Designing a nanobody against the immunity protein Imm1

The site on Imm1, an immunity protein from Micromonosporaceae, posed a mixed chemical problem. Aromatic side chains lay beside glutamates and exposed strand backbone, so a binder had to cover greasy surface while finding partners for polar groups that it took out of water.

The target sequence: MTEIVWGGGAGESAFVTAASVRSVLVELDRSAVAFPFIAEVVIENGDSLGIALGRVKSVLNFVSASKKPPYLASEGRSPAAGDGVVRFDYFGSATEFPSWQEIPMSDAMDAVCNFVATGVRPDSVAWTEV

The starting nanobody (VHH): DVQLVESGGGLVQPGGSLRLSCAASGFTLSDAVAGWFRQAPGKEREFIGSITRRSGNTFYAVSEKGRFTISRDNSKNTLYLQMNSLRPEDTAVYYCAAAIKRGDERVPYWGQGTLVTVSS

The predicted pose of the binder on its target:
Amino acid sequence: MTEIVWGGGAGESAFVTAASVRSVLVELDRSAVAFPFIAEVVIENGDSLGIALGRVKSVLNFVSASKKPPYLASEGRSPAAGDGVVRFDYFGSATEFPSWQEIPMSDAMDAVCNFVATGVRPDSVAWTEV
Amino acid sequence: DVQLVESGGGLVQPGGSLRLSCAASGFTLSDAVAGWFRQAPGKEREFIGSITRRSGNTFYAVSEKGRFTISRDNSKNTLYLQMNSLRPEDTAVYYCAAAIKRGDERVPYWGQGTLVTVSS
């Protein structure tokens, strides 16, 4: 069973499937407009994909079940090109991300759907070690 | 130990209603993510909906929106599925499930299932 997890402390969680995860992400994204946050999707093997919600663009983070490096982030444009930061609440902690990690929200949601369906880190996203 | 026991299945006419129960033991249901699934003969298991741990917010499969309602009674440690406007295609074995965090693992548990038959 795949879970989506968000919020502070022990957090909130719900079951999702490949068929349902997009509608859940859309609902959470809408609720995140007032206070943007990261949700994590955790598949059965323990691999996780974090998706930033509540803004026009998103950031993805991938962590393997081992919780050990490499930690991967989406690469929307070259790290050498920028410069700015975006902020999201990450389980109660205001967390800054380099803006070069941002990708379109639609691409981020597509990547999460693919991850849930296949169990594999999506290759539709350019990744960089962080 | 951990158990999930569904009850309330049976034969119902099209257009009818049925309420399923899932009694949990060996853990506190409100500390787990929980939900309902079903499996019709010859088909893959299908997600119906989920209830969140603490807040009790519910999320449903798009196809079941509006006819099925998930609720939880923490005093009875029991999960419910209210099914209305039942159709013959709702005929399936209905399962409750929970995922319990044990250390760094999320351990899934399933009930035995309860059969719902919608037939005239």

All structures and changes in binding described here were computed by a model that judged predicted interfaces, and none was measured. Numbering runs sequentially along each chain and follows no antibody scheme.

At the start, the nanobody's Val33, Ser50 and Thr52 lay along the target strand spanning Glu12 to Phe15, while its Phe59 met target Trp6 and its Arg106 met target Glu3. Each candidate was made by mutating the baseline, the best nanobody up to that point.

1. The first candidate carried valine in place of Thr58 and arginine in place of both Lys101 and Glu105, and the predicted result was a gain in binding over the baseline. None of these positions, the first in CDR2 and the others in CDR3, touched the target steadily before or after. Elsewhere, the backbones of binder Arg53 and Arg54 gained hydrogen bonds to target Ser13 and Glu12, respectively. A more positive charge may have suited this acidic site, but no single mutation could be credited. All three were carried forward.

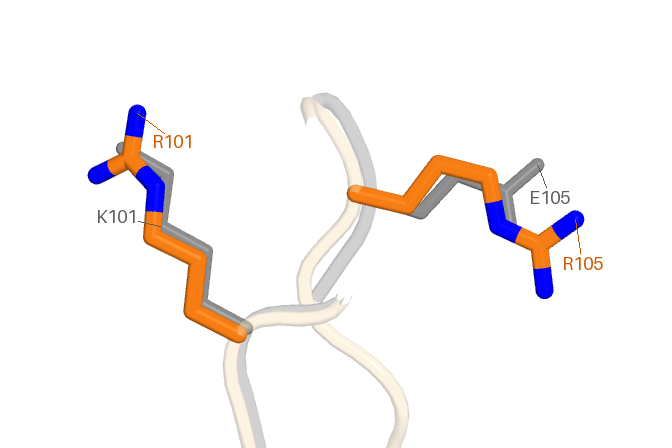
Arginine in place of Lys101 and Glu105, with old side chains gray and new ones orange; target residues, blue in other close-ups, are too distant to appear. Here and below, any dashes link polar atoms that lie close in one sampled model; the discussion ignores those that don't recur across predictions.

2. Next came asparagine in place of Ala99, which tended to improve modelled binding. In CDR3, the alanine had only rested against target Phe15. Asparagine kept that contact, reached target Met1 and Glu3, and hydrogen-bonded to the backbone of the former and to the latter's side chain. Its short amide apparently satisfied polar groups that a methyl group could not. This candidate became the baseline.

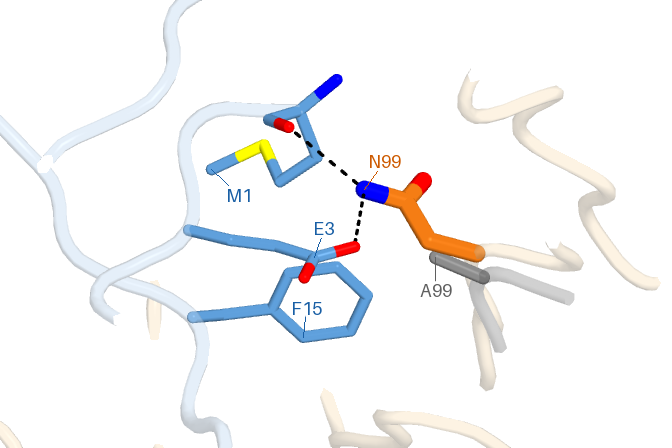
Asparagine in place of Ala99, with target Met1, Glu3 and Phe15.

3. With valine in place of Ile51 and asparagine in place of Ser55, the baseline was predicted to be roughly matched as a binder. Position 51 in CDR2 only grazed target Ser13 with either side chain. Asn55 preserved serine's hydrogen bonds to target Glu12 and added some packing, which suggested that either small polar residue could do the job. Neither mutation was kept.

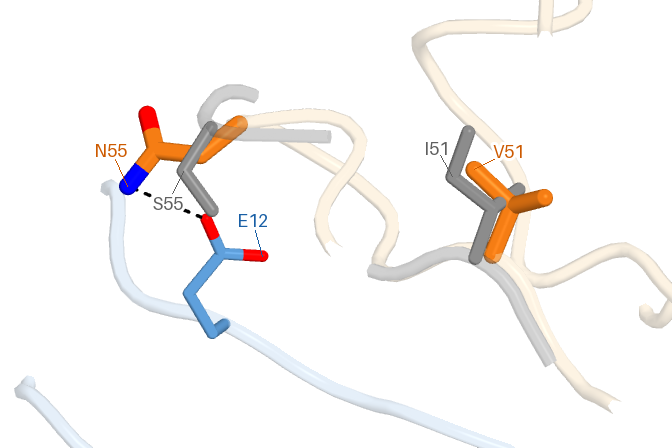
Asparagine in place of Ser55 and valine in place of Ile51, with target Glu12.

4. Binding was examined for tyrosine in place of both Ser50 and Ala97, together with methionine in place of Arg106, and the result was a large predicted loss. Ser50 had hydrogen-bonded to the backbone of target Phe15, Ala97 had brushed the same residue, and Arg106 had formed a salt bridge with target Glu3. The candidate could not be placed reliably on the target, so crowding by the tyrosines and loss of the charge pair remained conjectures. It was discarded.

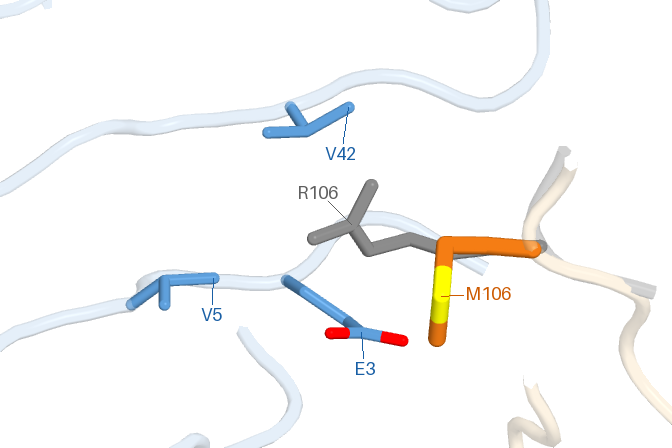
Methionine in place of Arg106, overlaid on the earlier design's pose, with target Glu3, Val5 and Val42.

5. Proline in place of Ile100 tended to leave predicted binding alone. Neither residue held a lasting contact with the target. Binder Pro108 gained packing against target Met1 and Phe15, while binder Thr52 and Arg53 lost contacts with target Ser13 and binder Asn99 lost its hydrogen bond to target Met1. These shifts may have cancelled out, and Ile100 stayed.

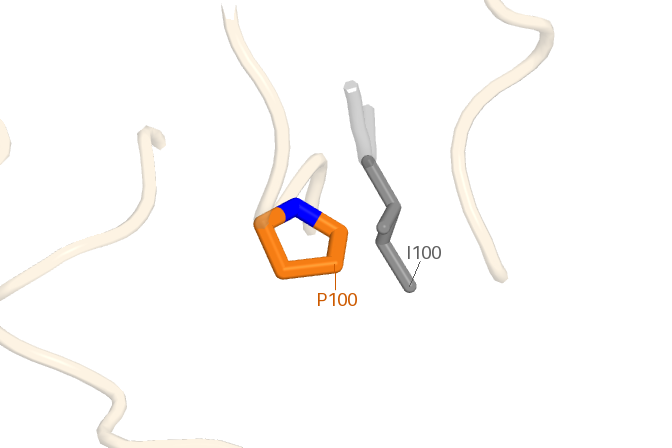
Proline in place of Ile100, with no target residue near enough to draw.

6. Once arginine stood in place of Asn57, the candidate was expected to bind about as well as the baseline. The asparagine had made no stable contact, whereas arginine reached from CDR2 to form a salt bridge with Glu27 on the target's helix. Binder Arg53, however, lost its backbone hydrogen bond to target Ser13. Salt bridges often repay little more than the cost of shedding water, which may also have applied here. The mutation was not retained.

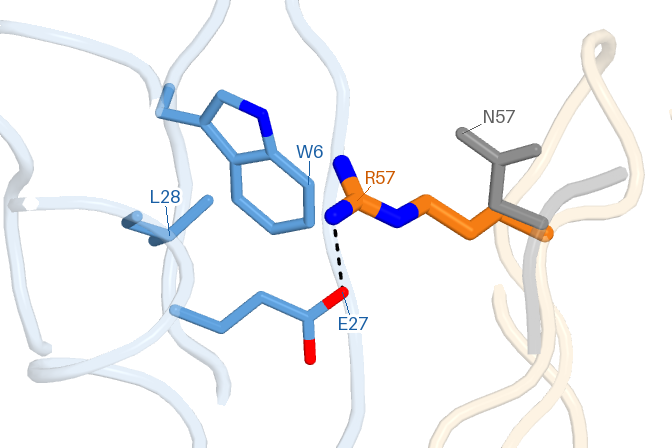
Arginine in place of Asn57, with target Trp6, Glu27 and Leu28.

7. For asparagine in place of Val33 and methionine in place of Ala34, both in CDR1, the computed result was a loss of binding relative to the baseline. Asn33 kept valine's packing against target Glu3, Ser13, Ala14 and Phe15, and added hydrogen bonds to Glu3 and the Ala14 backbone. Position 34 still scarcely reached target Phe15. The contacts did not explain the loss, and both mutations were dropped.

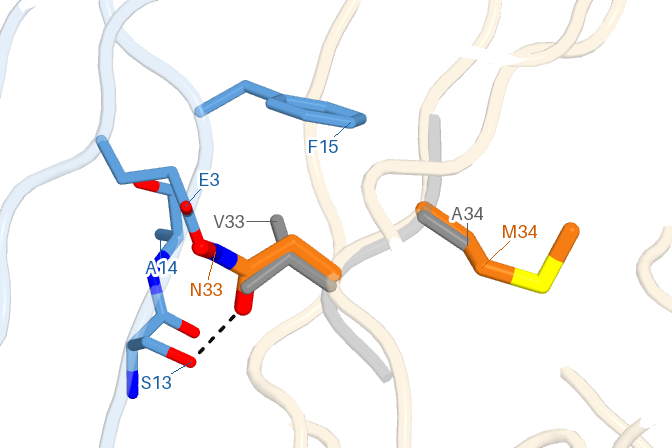
Asparagine in place of Val33 and methionine in place of Ala34, with target Glu3, Ser13, Ala14 and Phe15.

8. Valine in place of Ala34, threonine in place of Ser55 and tyrosine in place of Arg106 together worsened modelled binding greatly. Val34 remained peripheral, and Thr55 kept the hydrogen bonds to target Glu12. Tyr106 lay against target Glu3 but lacked arginine's salt bridge and its contact with target Val42, while binder Thr52 lost its packing against target Trp6 and Ser13. Either change could have contributed, and the baseline stood.

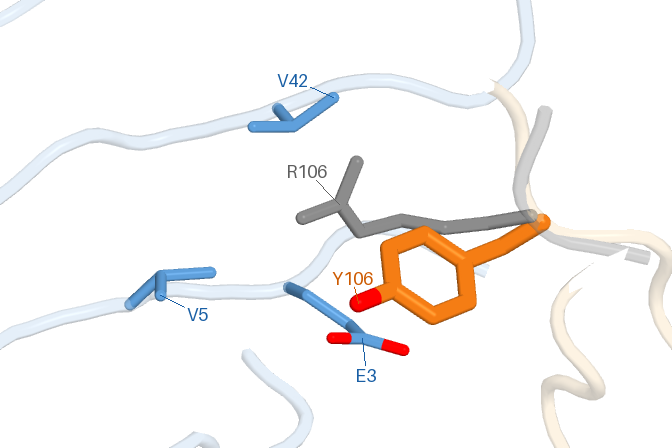
Tyrosine in place of Arg106, with target Glu3, Val5 and Val42.

9. With histidine in place of Val33, phenylalanine in place of Ser50 and methionine in place of Arg106, the baseline was predicted to remain much the better binder. No trustworthy arrangement of the complex emerged. Val33 and Ser50 had sat directly against the target strand, so rings there may have lacked room, and methionine had no charge to offer target Glu3. None was kept.

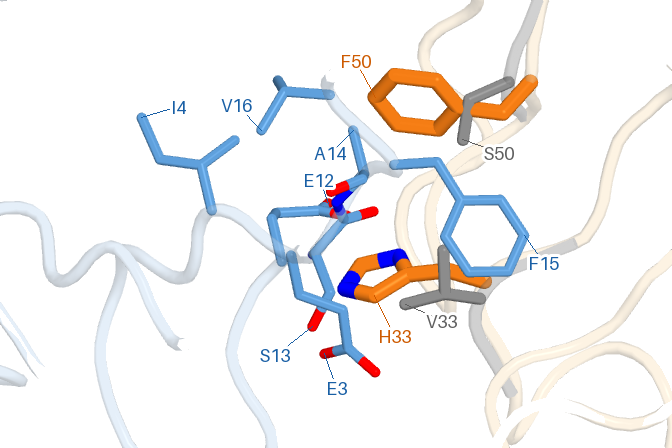
Histidine in place of Val33 and phenylalanine in place of Ser50, overlaid on the earlier design's pose, with target residues including Glu3, Ser13, Ala14 and Phe15.

10. Asparagine in place of Phe59 was examined alone, and the result was a large drop in predicted binding. The CDR2 ring had nestled among target Trp6, Ala14, Val24 and Glu27, where strands met helix. Asparagine made only glancing contacts, and binder Arg53 lost its backbone bond to target Ser13. This largely nonpolar patch seemed to need a broad hydrophobic partner, so Phe59 stayed.

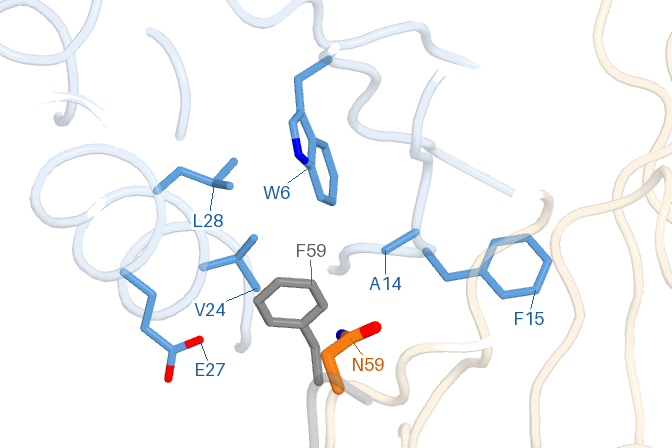
Asparagine in place of Phe59, with target Trp6, Ala14, Phe15, Val24, Glu27 and Leu28.

11. Isoleucine in place of Thr52, serine in place of Arg54 and alanine in place of Arg106 tended to leave computed binding unchanged. Ile52 still met target Trp6, and Ser54 traded packing against target Ala10 for a hydrogen bond to the backbone of target Gly11. Ala106 gave up the salt bridge to target Glu3. Elsewhere, binder Arg53 and Phe59 gained contacts while binder Phe47 and Ser55 lost some. Gains in CDR2 may have offset the missing salt bridge, which was evidently not indispensable. The baseline was retained.

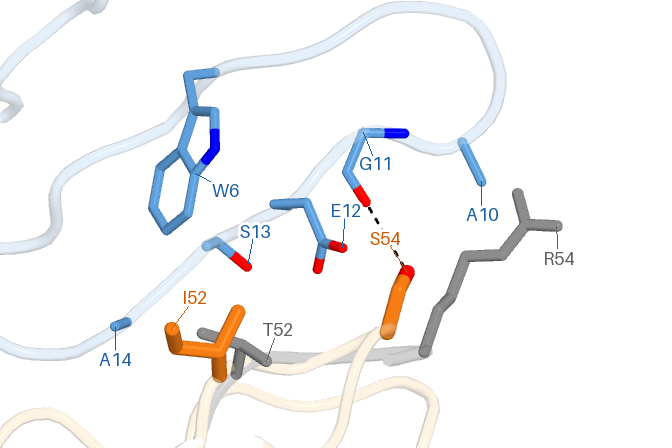
Isoleucine in place of Thr52 and serine in place of Arg54, with target Trp6 and Ala10 through Ala14.

12. With serine in place of Val33 and threonine in place of Val107, the baseline was predicted to be outperformed. Ser33 kept most of valine's packing and hydrogen-bonded to target Glu3, Ser13 and the Ala14 backbone, although binder Thr52, Arg54 and Asn99 lost some contact. Position 107 had no steady partner before or after. A compact hydroxyl among polar groups was the likelier explanation, but the two mutations were not separated. Both were carried forward.

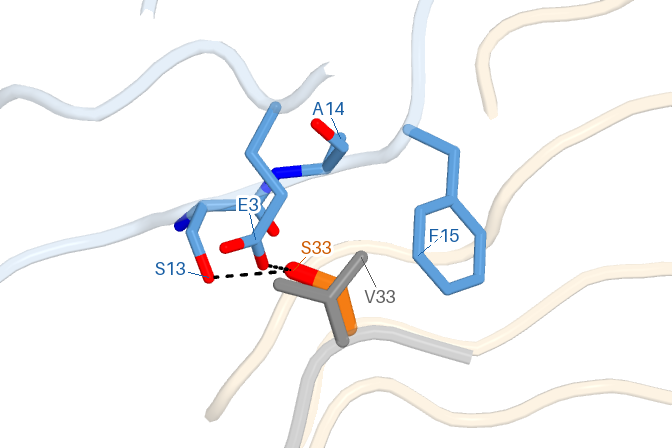
Serine in place of Val33, with target Glu3, Ser13, Ala14 and Phe15.

13. Binding was assessed for glycine in place of Ser33, tyrosine in place of Gly35 and methionine in place of Ser50, and the prediction fell far below the baseline. The model found no convincing way to seat this candidate. Glycine removed the hydrogen-bonding hydroxyl, and the other mutations added bulk near target Phe15, plausibly obstructing the approach to the strand. All were rejected.

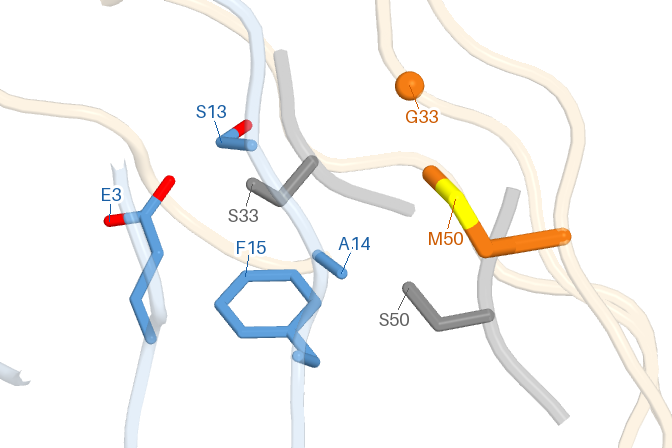
Glycine in place of Ser33 and methionine in place of Ser50, with target Glu3, Ser13, Ala14 and Phe15.

14. Next came isoleucine in place of Ser55 and glutamine in place of Arg106, which sharply weakened predicted binding. Ile55 kept the backbone hydrogen bond to target Glu12 but could not make serine's side-chain bond. Gln106 offered target Glu3 a neutral hydrogen bond instead of a salt bridge and no longer met target Val42. Poorer partners for both glutamates may have added up, and neither mutation was kept.

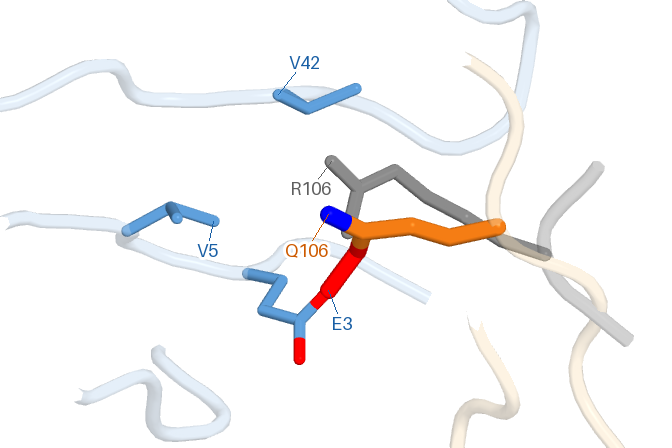
Glutamine in place of Arg106, with target Glu3, Val5 and Val42.

15. Against alanine in place of Ser33, tyrosine in place of Arg53 and lysine in place of Arg54, the baseline was expected to bind far better. Ala33 retained packing without serine's hydrogen bonds. Tyr53 lay along target Gly11 to Ser13 but lost the backbone pairing with Ser13, and Lys54 settled against target Ala10 and Glu12. The extra packing apparently failed to replace the polar contacts, and the candidate was set aside.

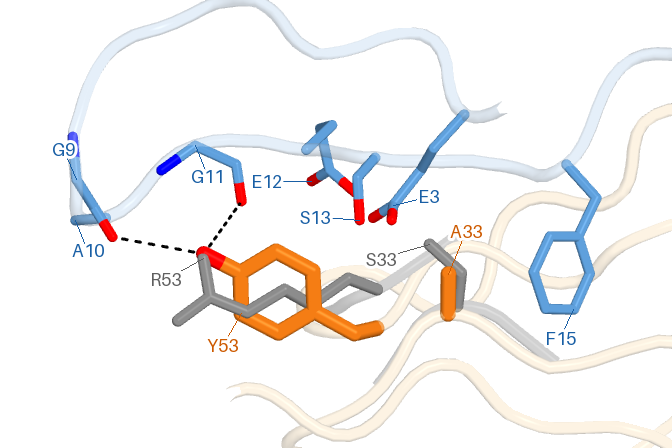
Alanine in place of Ser33 and tyrosine in place of Arg53, with target residues including Glu3, Gly11, Glu12, Ser13 and Phe15.

16. For tryptophan in place of Phe59, serine in place of Asn99 and tyrosine in place of Arg106, the modelled result was a loss of binding. Trp59 kept phenylalanine's contacts, reached target Leu28 and hydrogen-bonded to target Glu27, while Ser99 preserved asparagine's contacts. Tyr106 forfeited the salt bridge, and binder Ser50 and Thr52 lost packing. Those losses may have outweighed any benefit of the larger ring, and the baseline stood.

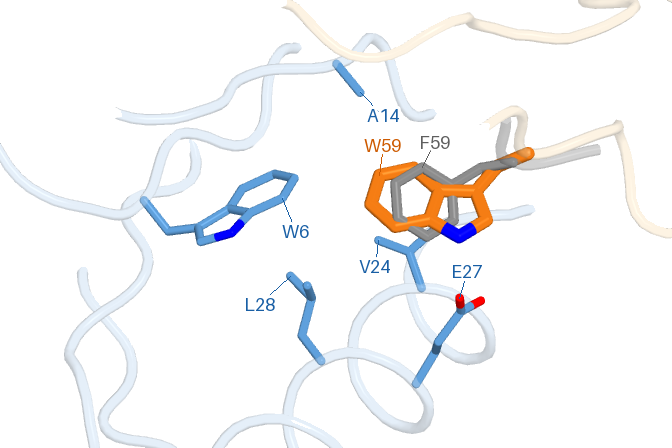
Tryptophan in place of Phe59, with target Trp6, Ala14, Val24, Glu27 and Leu28.

17. Isoleucine in place of Ser33 worsened predicted binding greatly. It touched target Glu3, Ser13, Ala14 and Phe15 but made none of serine's hydrogen bonds, and binder Asn99 lost its packing against target Glu3. The larger hydrocarbon probably covered polar groups without satisfying them. Ser33 stayed.

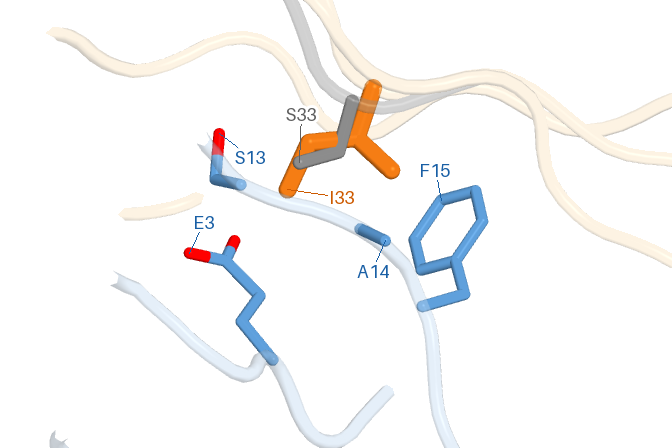
Isoleucine in place of Ser33, with target Glu3, Ser13, Ala14 and Phe15.

The best design was candidate 12, which differed from the start by Ser33, Val58, Asn99, Arg101, Arg105 and Thr107. It was predicted to bind far better than the starting nanobody, with moderate confidence in the modelled interface.

Its sequence: DVQLVESGGGLVQPGGSLRLSCAASGFTLSDASAGWFRQAPGKEREFIGSITRRSGNVFYAVSEKGRFTISRDNSKNTLYLQMNSLRPEDTAVYYCAANIRRGDRRTPYWGQGTLVTVSS

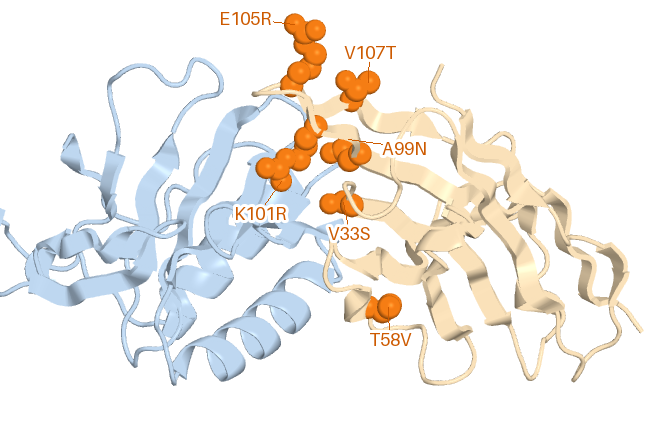
The final complex, with the target pale blue, the binder pale orange and the side chains that differ from the start as orange spheres.

Along the target's strands, the predictions favored small polar side chains on the binder: Ser33 and Asn99 facing target Glu3, Ser50 at the backbone of target Phe15, and serine or asparagine at position 55 for target Glu12. They favored an aromatic ring at binder position 59, against target Trp6 and Val24, and generally arginine at 106 for target Glu3, although one combination did as well without it. Binder Arg53 paired with the target backbone, and framework Phe37 and Trp110 covered target Met1.

The predictions disfavored isoleucine at binder position 33 and asparagine at 59. Bulk at 50 also fared badly each time, though it always came with other mutations. An added hydrogen bond or salt bridge did not reliably improve predicted binding, so each was best weighed against what changed around it.